Researcher: The target is riboflavin kinase from Ignicoccus, and the binder is a small helical protein.
Target sequence: MLAALYYVLKGDPYKALKEDLESLKKAKLLTEDLRITEKGMELIQQLISKPISLKGKVVSGDGEGRYYLSLEGYRRQVREKLGFDPFPGTLNVLLDPTSTEKKSTLMFKRPIILKGFTENGKRYGEVLAFPARVSGVEAALVIPLKTHHPPEIIELISPVELRKALKLKDGDEVEVLVY
Starting binder, the first template: GESDEEIEEKLDALEALLYAAKMMIVISGDKSAEKLFKKYAKEYMMLKLGITEEEYDNLSEEEKEEFEEYLEDRLDDGEEFEEKLEKLAEKYYQ

Predicted structure:
Amino acid sequence: MLAALYYVLKGDPYKALKEDLESLKKAKLLTEDLRITEKGMELIQQLISKPISLKGKVVSGDGEGRYYLSLEGYRRQVREKLGFDPFPGTLNVLLDPTSTEKKSTLMFKRPIILKGFTENGKRYGEVLAFPARVSGVEAALVIPLKTHHPPEIIELISPVELRKALKLKDGDEVEVLVY
Amino acid sequence: GESDEEIEEKLDALEALLYAAKMMIVISGDKSAEKLFKKYAKEYMMLKLGITEEEYDNLSEEEKEEFEEYLEDRLDDGEEFEEKLEKLAEKYYQ
Repeated sequence: MLAALYYVLKGDPYKALKEDLESLKKAKLLTEDLRITEKGMELIQQLISKPISLKGKVVSGDGEGRYYLSLEGYRRQVREKLGFDPFPGTLNVLLDPTSTEKKSTLMFKRPIILKGFTENGKRYGEVLAFPARVSGVEAALVIPLKTHHPPEIIELISPVELRKALKLKDGDEVEVLVY
Repeated sequence: GESDEEIEEKLDALEALLYAAKMMIVISGDKSAEKLFKKYAKEYMMLKLGITEEEYDNLSEEEKEEFEEYLEDRLDDGEEFEEKLEKLAEKYYQ
């Protein structure tokens, strides 16, 4: 459905899956001639402007977040684009099924782009970032374009060590608000 | 026979679609987005290399995956594609 909406916005609706176009028409989000309706525009504005509440359980990562956050290429961009020096580490959260589905709507938000770079002779990839709060604590949700994580796993960075600040351990439930 | 300008315009459009599909894959893991990425990668390869669908179909799965990986590295500069998407969003969301 998101891909179909993207194709309609690009002016090329016939490249979308026909079933998705029919679903959008049935929901009154598209006209019969495949234009975005007023209702469709209102939905898109809501998806862009409203924060998304995601719920899940803290899980252990493999330590890769600490390595990547030691790289000046990423740290400098986090300072410049997100406004904080990141603690060298990530909080990993396994989302519940409803939250995993809600995460899909991040396609309609404007991500902050951490541009790819070369450091110490190695190329590092682009990372999508969304300002966030973890139980009220400043954070950002980060999604590398070359991620190997399944969609139910999210990674959070923060100016503080989130586990310590929130006294979290594996299995504890958290709420993440993504802007 | 298409002109070089027509080919370049189609390649630019395919790159934007590949970037959008890649974002959908990494954000949602949607199998439809994976299918769309492979579809656009095939169209891009055929157009970029000037090969037929039969020549594409004769490629090994390893060769196709190597090209798809090359495309993903090329999309790693999302700043260019973000600007294009930003202009579109401003047109439709003001």
Structures and binding effects here are all calculated; none has been measured. How would binding to the target shift if the binder took on p.Ser28Asp, p.Leu36Val and p.Leu85Tyr together? In the template, Ser28 on helix 1 sits against the target's Ser104, Leu36 on helix 2 rests on the target's Tyr7, and Leu85 on helix 5 only grazes the target's Tyr6.

Modeller: It would probably weaken. The variant's complex can't be modelled with confidence, so there are no new contacts to read. With three substitutions made at once, the predicted loss can't be pinned on any of them. The template stays as it is.

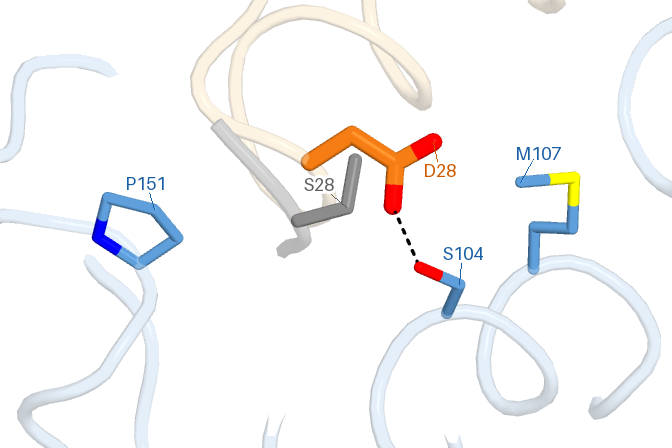
Close-up of p.Ser28Asp, with the old side chain in gray, the new one in orange and the target's Ser104, Met107 and Pro151 in blue. Each close-up shows one of several predicted models, with close polar atoms joined by dashes; some don't hold up in repeat predictions, and the text doesn't count them.

Researcher: Next, p.Ser32Gln on helix 2 with p.Glu82Met on helix 5. Ser32 makes only marginal contact with the target's Leu17, and Glu82 has no lasting contact with the target. Is this pair deleterious to binding of the target?

Modeller: No; it is predicted to be advantageous, by a plain margin. Met82 now lies against the target's Arg110 and Pro111, while Gln32 lightly reaches the target's Leu17 and Glu19. The binder's Tyr93 gives up its contact with the target's Leu9. A likely reason is that longer side chains put more surface against the target at both positions, though the pair was never separated. Both substitutions enter the template.

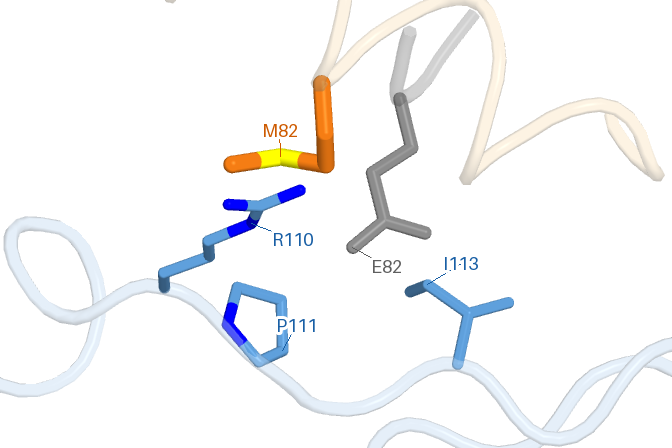
Close-up of p.Glu82Met, with the target's Arg110, Pro111 and Ile113.

Researcher: Now p.Glu2Leu, in the loop at the binder's start. Glu2 has no steady contact with the target. Could you give me your best estimate of whether this strengthens, weakens or preserves binding?

Modeller: Preserves it, by this estimate. Leu2 has no steady contact either. The binder's Met24 picks up the target's Ala3 in this model, but that brings no predicted gain. Position 2 probably lies too far from the target for its charge to matter much. The template is unchanged.

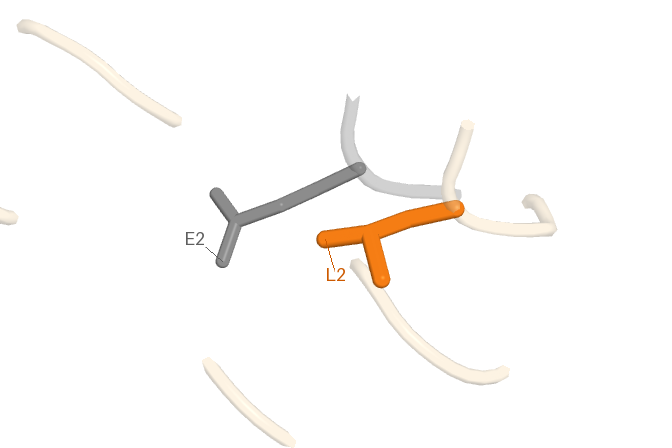
Close-up of p.Glu2Leu, where no target residue is close enough to be drawn.

Researcher: Consider p.Glu79Val on helix 5. Glu79 forms a salt bridge with the target's Lys81 and also rests against the target's Ile113. Would this variant be preferred over the template for engaging the target?

Modeller: No, the template is predicted to bind better, and by a large margin. The variant's placement on the target is too uncertain to list contacts. The probable cause is the lost negative charge, since valine has nothing to pair with a lysine. The template keeps Glu79.

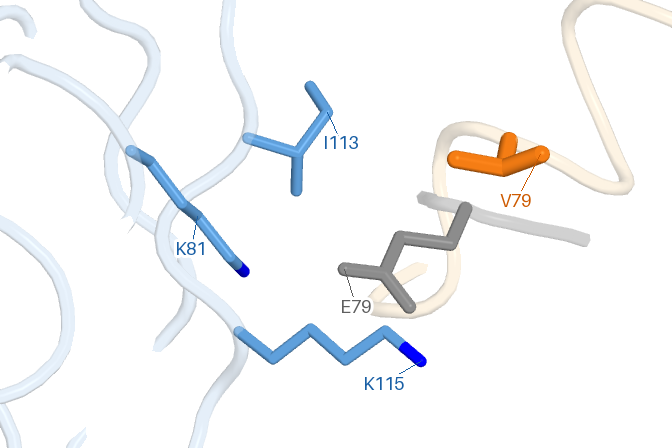
Close-up of p.Glu79Val, with the target's Lys81, Ile113 and Lys115.

Researcher: Valine is also shorter than glutamate. How would binding shift with p.Glu79Met, which restores length but not charge, at the same contacts with the target's Lys81 and Ile113?

Modeller: It would likely weaken, again by a large margin. This complex has no trustworthy modelled pose either. Methionine is long and flexible, so the result suggests that length alone can't stand in for the negative charge. Glu79 stays in the template.

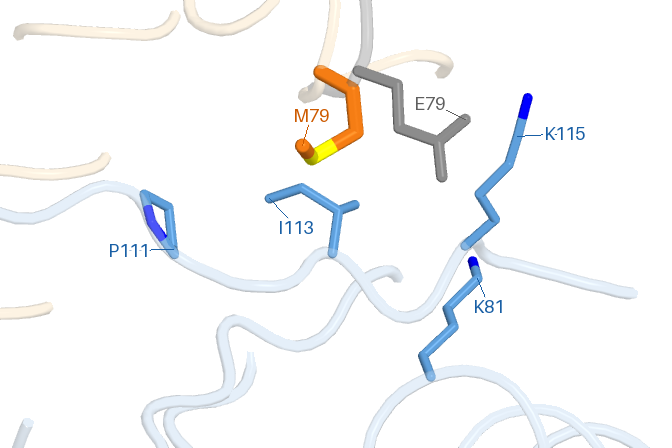
Close-up of p.Glu79Met, laid onto the earlier design's pose, with the target's Lys81, Pro111, Ile113 and Lys115.

Researcher: Two residues along helix 5 is Phe81, which has no steady contact with the target. Is p.Phe81Asn deleterious to binding of the target?

Modeller: No; the prediction has it as advantageous, by a plain margin. Asn81 doesn't touch the target steadily either, so any effect must be indirect. Elsewhere on the binder, Met24 gains the target's Ala3, Tyr40 gains Lys15 and Tyr92 gains Gly11. Against that, Ile27 loses Ser104 and Asp73 loses its salt bridge with Lys146. These mixed changes don't explain the gain. The template now carries Asn81.

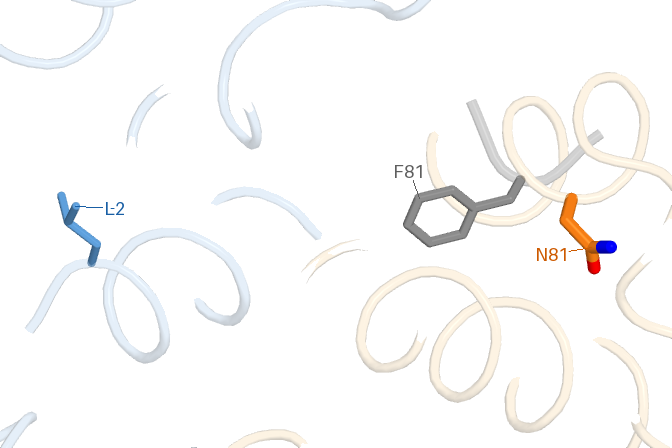
Close-up of p.Phe81Asn, with the target's Leu2.

Researcher: Near the binder's end, Tyr92 rests on the target's Gly11 and Pro13, and its side chain hydrogen-bonds to the backbone of Gly11. What is your best estimate for p.Tyr92His: does it strengthen, weaken or preserve binding?

Modeller: It preserves binding, by this estimate. His92 lies against the target's Val8, Gly11 and Pro13, and its side chain hydrogen-bonds to the backbone of the target's Leu34 instead. The binder's Tyr93 also regains the target's Leu9. Both side chains are aromatic and can hydrogen-bond, which may be why one replaces the other at little cost. The template keeps Tyr92.

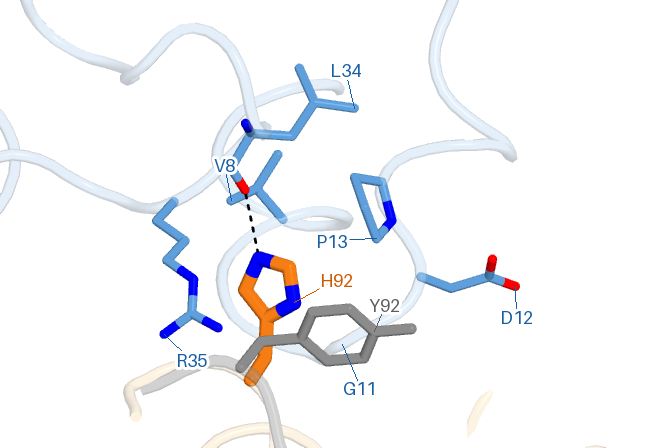
Close-up of p.Tyr92His, with the target's Val8, Gly11, Asp12, Pro13, Leu34 and Arg35.

Researcher: Back to position 79. In the current template's model, Glu79 pairs with the target's Arg110 rather than Lys81, and still rests on Ile113. Would the p.Glu79Ala variant be preferred over the template?

Modeller: No, the template is expected to bind better. Ala79 merely brushes the target's Ile113, and the salt bridge is gone. Other binder contacts vanish too: Ala20 with the target's Tyr6, Met24 with Ala3, and Leu36 with Tyr7. Alanine is small and uncharged, so it can replace neither the charge nor the reach of glutamate. Glu79 remains.

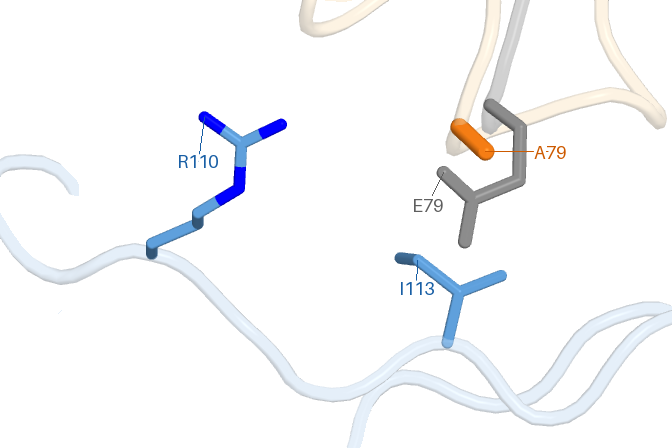
Close-up of p.Glu79Ala, with the target's Arg110 and Ile113.

Researcher: What about the glutamine brought in at position 32? It now lies against the target's Leu17 and hydrogen-bonds to the target's Asp20. How would binding shift with p.Gln32Glu?

Modeller: It would probably weaken. Glu32 still rests on the target's Leu17 but no longer hydrogen-bonds to Asp20. The likely reason is charge: glutamate and aspartate are both normally negative and repel each other, whereas glutamine is neutral. The template keeps Gln32.

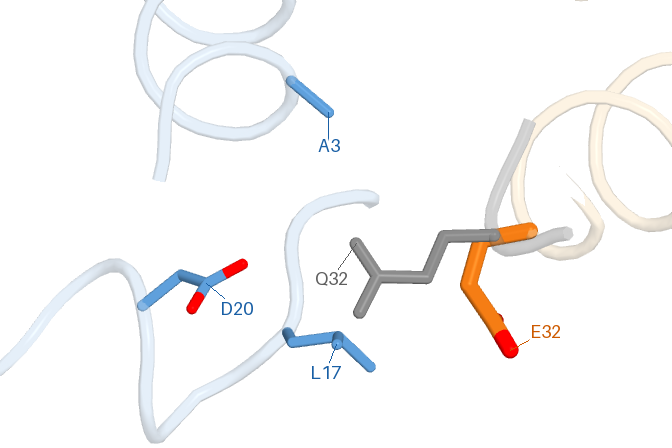
Close-up of p.Gln32Glu, with the target's Ala3, Leu17 and Asp20.

Researcher: Glu86 on helix 5 forms a salt bridge with the target's Arg110. Is p.Glu86Asp, which keeps the charge on a shorter side chain, deleterious to binding?

Modeller: No; it is predicted to be advantageous, by a plain margin. Asp86 forms salt bridges with both Lys10 and Arg110 of the target. The binder's Glu79 also gains contact with the target's Lys115, while Leu85 loses Lys10 and Asp77 comes close to the like-charged Glu126. The second positive partner for Asp86 is a plausible reason for the gain. Asp86 joins the template.

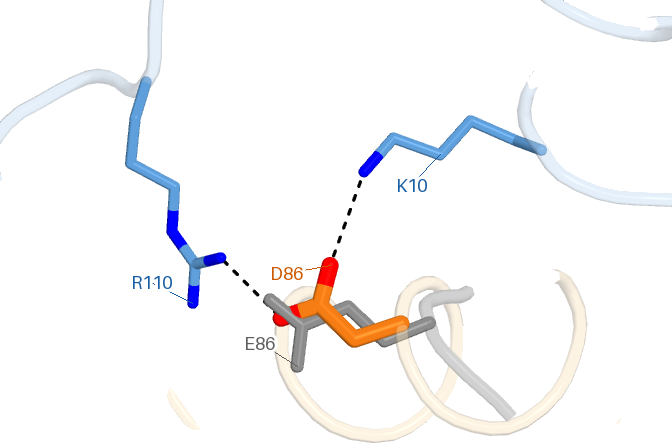
Close-up of p.Glu86Asp, with the target's Lys10 and Arg110.

Researcher: Now a triple: p.Met24Val, p.Asp76Glu and p.Gly78Ala. Met24 on helix 1 touches the target's Ala3, Tyr6, Tyr7 and Met107. Asp76, in a loop, pairs with the target's Arg123 but sits near the like-charged Glu126. Gly78 makes a backbone hydrogen bond to Glu126. Does the set strengthen, weaken or preserve binding, by your best estimate?

Modeller: Weakens, by this estimate, and by a large margin. The model gives no dependable pose, so the fate of those contacts is unknown. Three sites changed together, and the loss can't be divided among them. The template is unchanged.

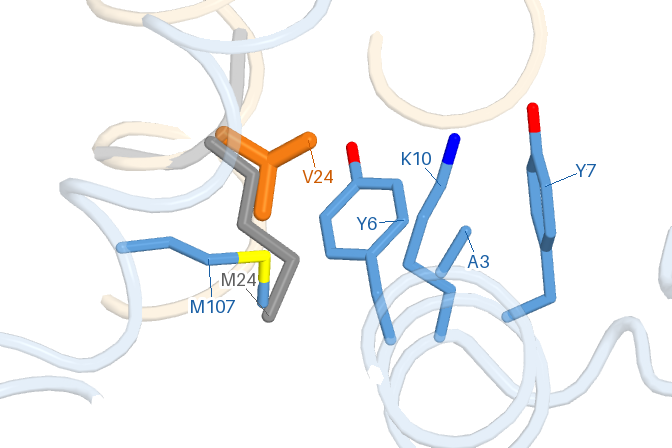
Close-up of p.Met24Val, with the target's Ala3, Tyr6, Tyr7, Lys10 and Met107.

Researcher: Another triple: p.Tyr19Asn, p.Ile27Asn and p.Glu79Asp. Tyr19 hydrogen-bonds to the target's Glu126 and lies on Leu145. Ile27 is surrounded by the target's Lys103, Ser104, Leu106, Met107 and Leu128, with a backbone hydrogen bond to Lys103. Glu79 pairs with the target's Lys81 and touches Ile113 and Lys115. Would this variant be preferred over the template?

Modeller: No, the template is predicted to bind far better. Once more, no reliable pose emerges. Polar asparagine is a poor match for the greasy surroundings of Ile27, which may contribute, but the three substitutions can't be told apart. All three original residues stay.

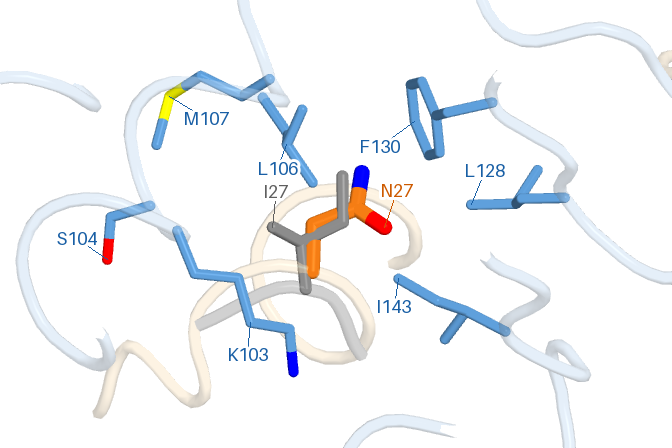
Close-up of p.Ile27Asn, laid onto the earlier design's pose, with the target's Lys103, Ser104, Leu106, Met107, Leu128, Phe130 and Ile143.

Researcher: On helix 2, Tyr40 lies against the target's Tyr7 and Lys15. How would binding shift with p.Tyr40Phe, which removes only the hydroxyl?

Modeller: It would likely weaken. In this model Phe40 has no steady contact with the target. The chemistry doesn't make clear why, since phenylalanine keeps the aromatic ring and Tyr40 wasn't hydrogen-bonding to the target. The template keeps Tyr40.

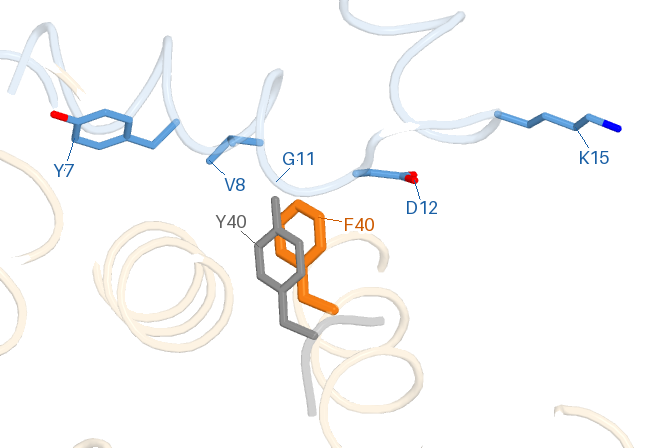
Close-up of p.Tyr40Phe, with the target's Tyr7, Val8, Gly11, Asp12 and Lys15.

Researcher: Take p.Leu36Phe, p.Asp76Asn and p.Leu85Ser together. Leu36 rests on the target's Tyr7, Asp76 pairs with Arg123 while crowding Glu126, and Leu85 skims Tyr6 and Lys10. Is the combination deleterious to binding of the target?

Modeller: Yes, deleterious by prediction, and plainly so. Phe36 covers the target's Tyr7 and Lys15, and the side chain of Asn76 hydrogen-bonds to the backbone of Glu126, but Ser85 only skims Lys10. The binder's Tyr19 loses the target's Leu145, and Met23 loses Leu128. Those lost apolar contacts may outweigh the local gains, though no single substitution can be blamed. The template stands.

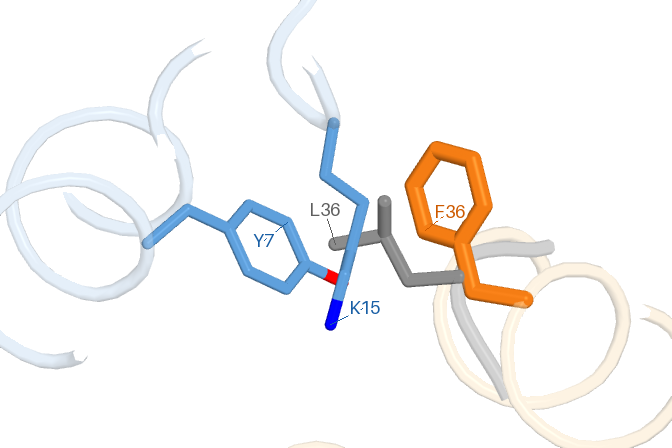
Close-up of p.Leu36Phe, with the target's Tyr7 and Lys15.

Researcher: Suppose p.Tyr40Phe returns alongside p.Leu49Glu on helix 2 and p.Glu68Leu on helix 4. Tyr40 still lies on the target's Tyr7 and Lys15; neither Leu49 nor Glu68 has a steady target contact. Does the trio strengthen, weaken or preserve binding, by your best estimate?

Modeller: Strengthens, by this estimate, by a plain margin. Phe40 now holds the same two target residues as Tyr40 did, while Glu49 and Leu68 stay clear of the target. The binder's Asp77 gains a backbone hydrogen bond to Glu126, but Asp76 loses its salt bridge with Arg123, and Ile27 loses Lys103. The contacts don't explain the gain, and since p.Tyr40Phe alone was predicted to weaken binding, it can't be given the credit. All three substitutions enter the template.

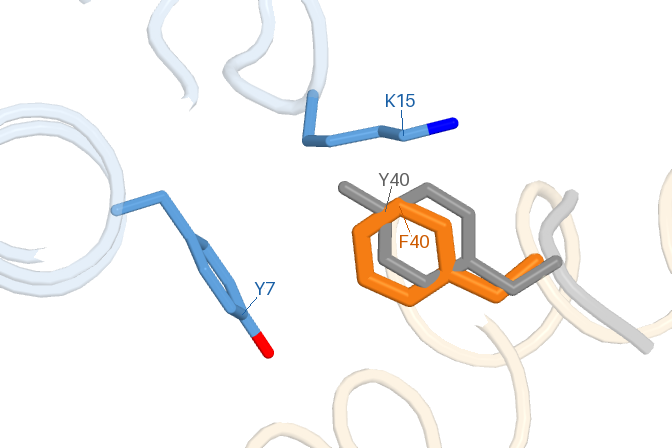
Close-up of p.Tyr40Phe in the triple variant, with the target's Tyr7 and Lys15.

Researcher: With Phe40 resting on the target's Tyr7 and Lys15, would a p.Phe40Leu variant be preferred over the template?

Modeller: No, the template is predicted to bind better. Leu40 keeps no steady contact with the target. Nearby on the binder, Gln32 loses the target's Glu19 and Asp20, and Lys35 loses its salt bridge with Glu19. Leucine is apolar but lacks an aromatic ring, which may be what this spot beside Tyr7 and Lys15 needs. Phe40 stays.

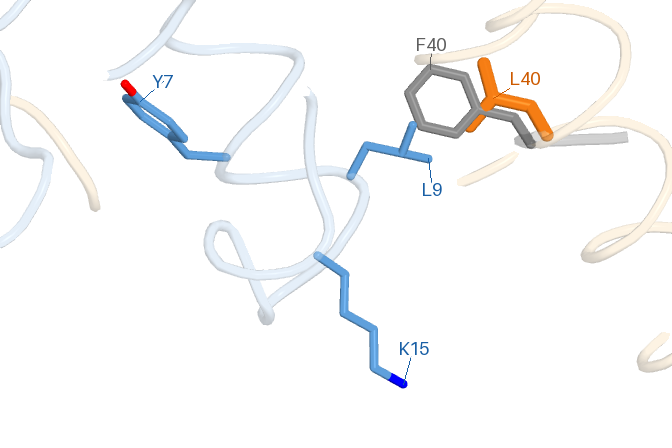
Close-up of p.Phe40Leu, with the target's Tyr7, Leu9 and Lys15.

Researcher: On helix 1, Met23 lies on the target's Pro111 and Leu128, and Met24 on Ala3, Tyr6, Tyr7 and Met107. How would binding shift with p.Met23Arg plus p.Met24Val?

Modeller: It would probably weaken, by a large margin. Arg23 keeps the target's Pro111 and its side chain hydrogen-bonds to the backbone of Lys109, but Leu128 is lost. Val24 keeps only Met107. The binder's Leu17 also lets go of the target's Tyr7 and Lys15, though Asp76 regains Arg123. Probably the shorter valine and the charged arginine cover less of this apolar surface, but their shares can't be separated. The template keeps both methionines.

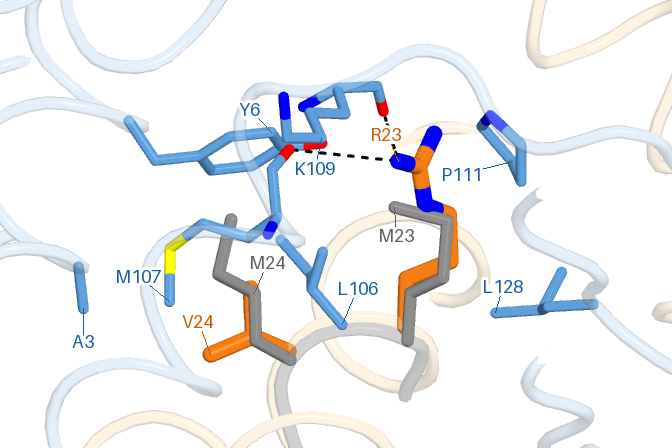
Close-up of p.Met23Arg and p.Met24Val, with the target's Ala3, Tyr6, Leu106, Met107, Lys109, Pro111 and Leu128.

Researcher: Which design stands as the overall best, and how does it compare with the start?

Modeller: It is the template holding p.Ser32Gln, p.Tyr40Phe, p.Leu49Glu, p.Glu68Leu, p.Phe81Asn, p.Glu82Met and p.Glu86Asp. It is predicted to bind far better than the starting binder, with a confidently modelled interface.
Best design: GESDEEIEEKLDALEALLYAAKMMIVISGDKQAEKLFKKFAKEYMMLKEGITEEEYDNLSEEEKEEFLEYLEDRLDDGEENMEKLDKLAEKYYQ

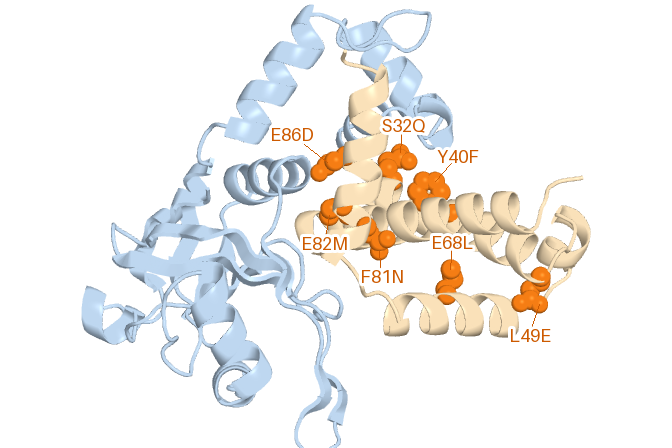
The whole final complex, with the target in pale blue, the binder in pale orange and the side chains that differ from the start as orange spheres.

Researcher: So what does this target want from a binder?

Modeller: The predictions favor an apolar helix 1. Leu17, Met23, Met24, Val26 and Ile27 cover target residues such as Tyr7, Met107, Leu128 and Leu145, and Tyr19 adds a hydrogen bond to Glu126. Variants that put valine at 24, arginine at 23 or asparagine at 19 and 27 all fared far worse, but always in combinations, so each position's own weight is uncertain.

Helix 5 wants negative charge facing the target's Lys10, Lys81 and Arg110. Glu79 is the clearest case: valine, methionine and alanine each lowered predicted binding on their own. Aspartate there was tried only within a losing triple, so it remains unresolved. At 86, aspartate is favored over glutamate.

Helix 2 faces the target's acidic Glu19 and Asp20, so position 32 favors neutral glutamine over glutamate, and Lys35 supplies a matching positive charge. Position 40 favors an aromatic side chain over leucine; the choice between tyrosine and phenylalanine seems to depend on the rest of the design. Met82 looks useful beside Arg110, though it arrived together with Gln32.

Some positions are more forgiving: 92 accepts tyrosine or histidine, and 2 accepts leucine. Asparagine at 81 helps in the predictions without touching the target, a reminder that contacts don't account for everything. What the predictions advise against is removing the charge at 79, adding negative charge at 32, and giving up the aromatic ring at 40.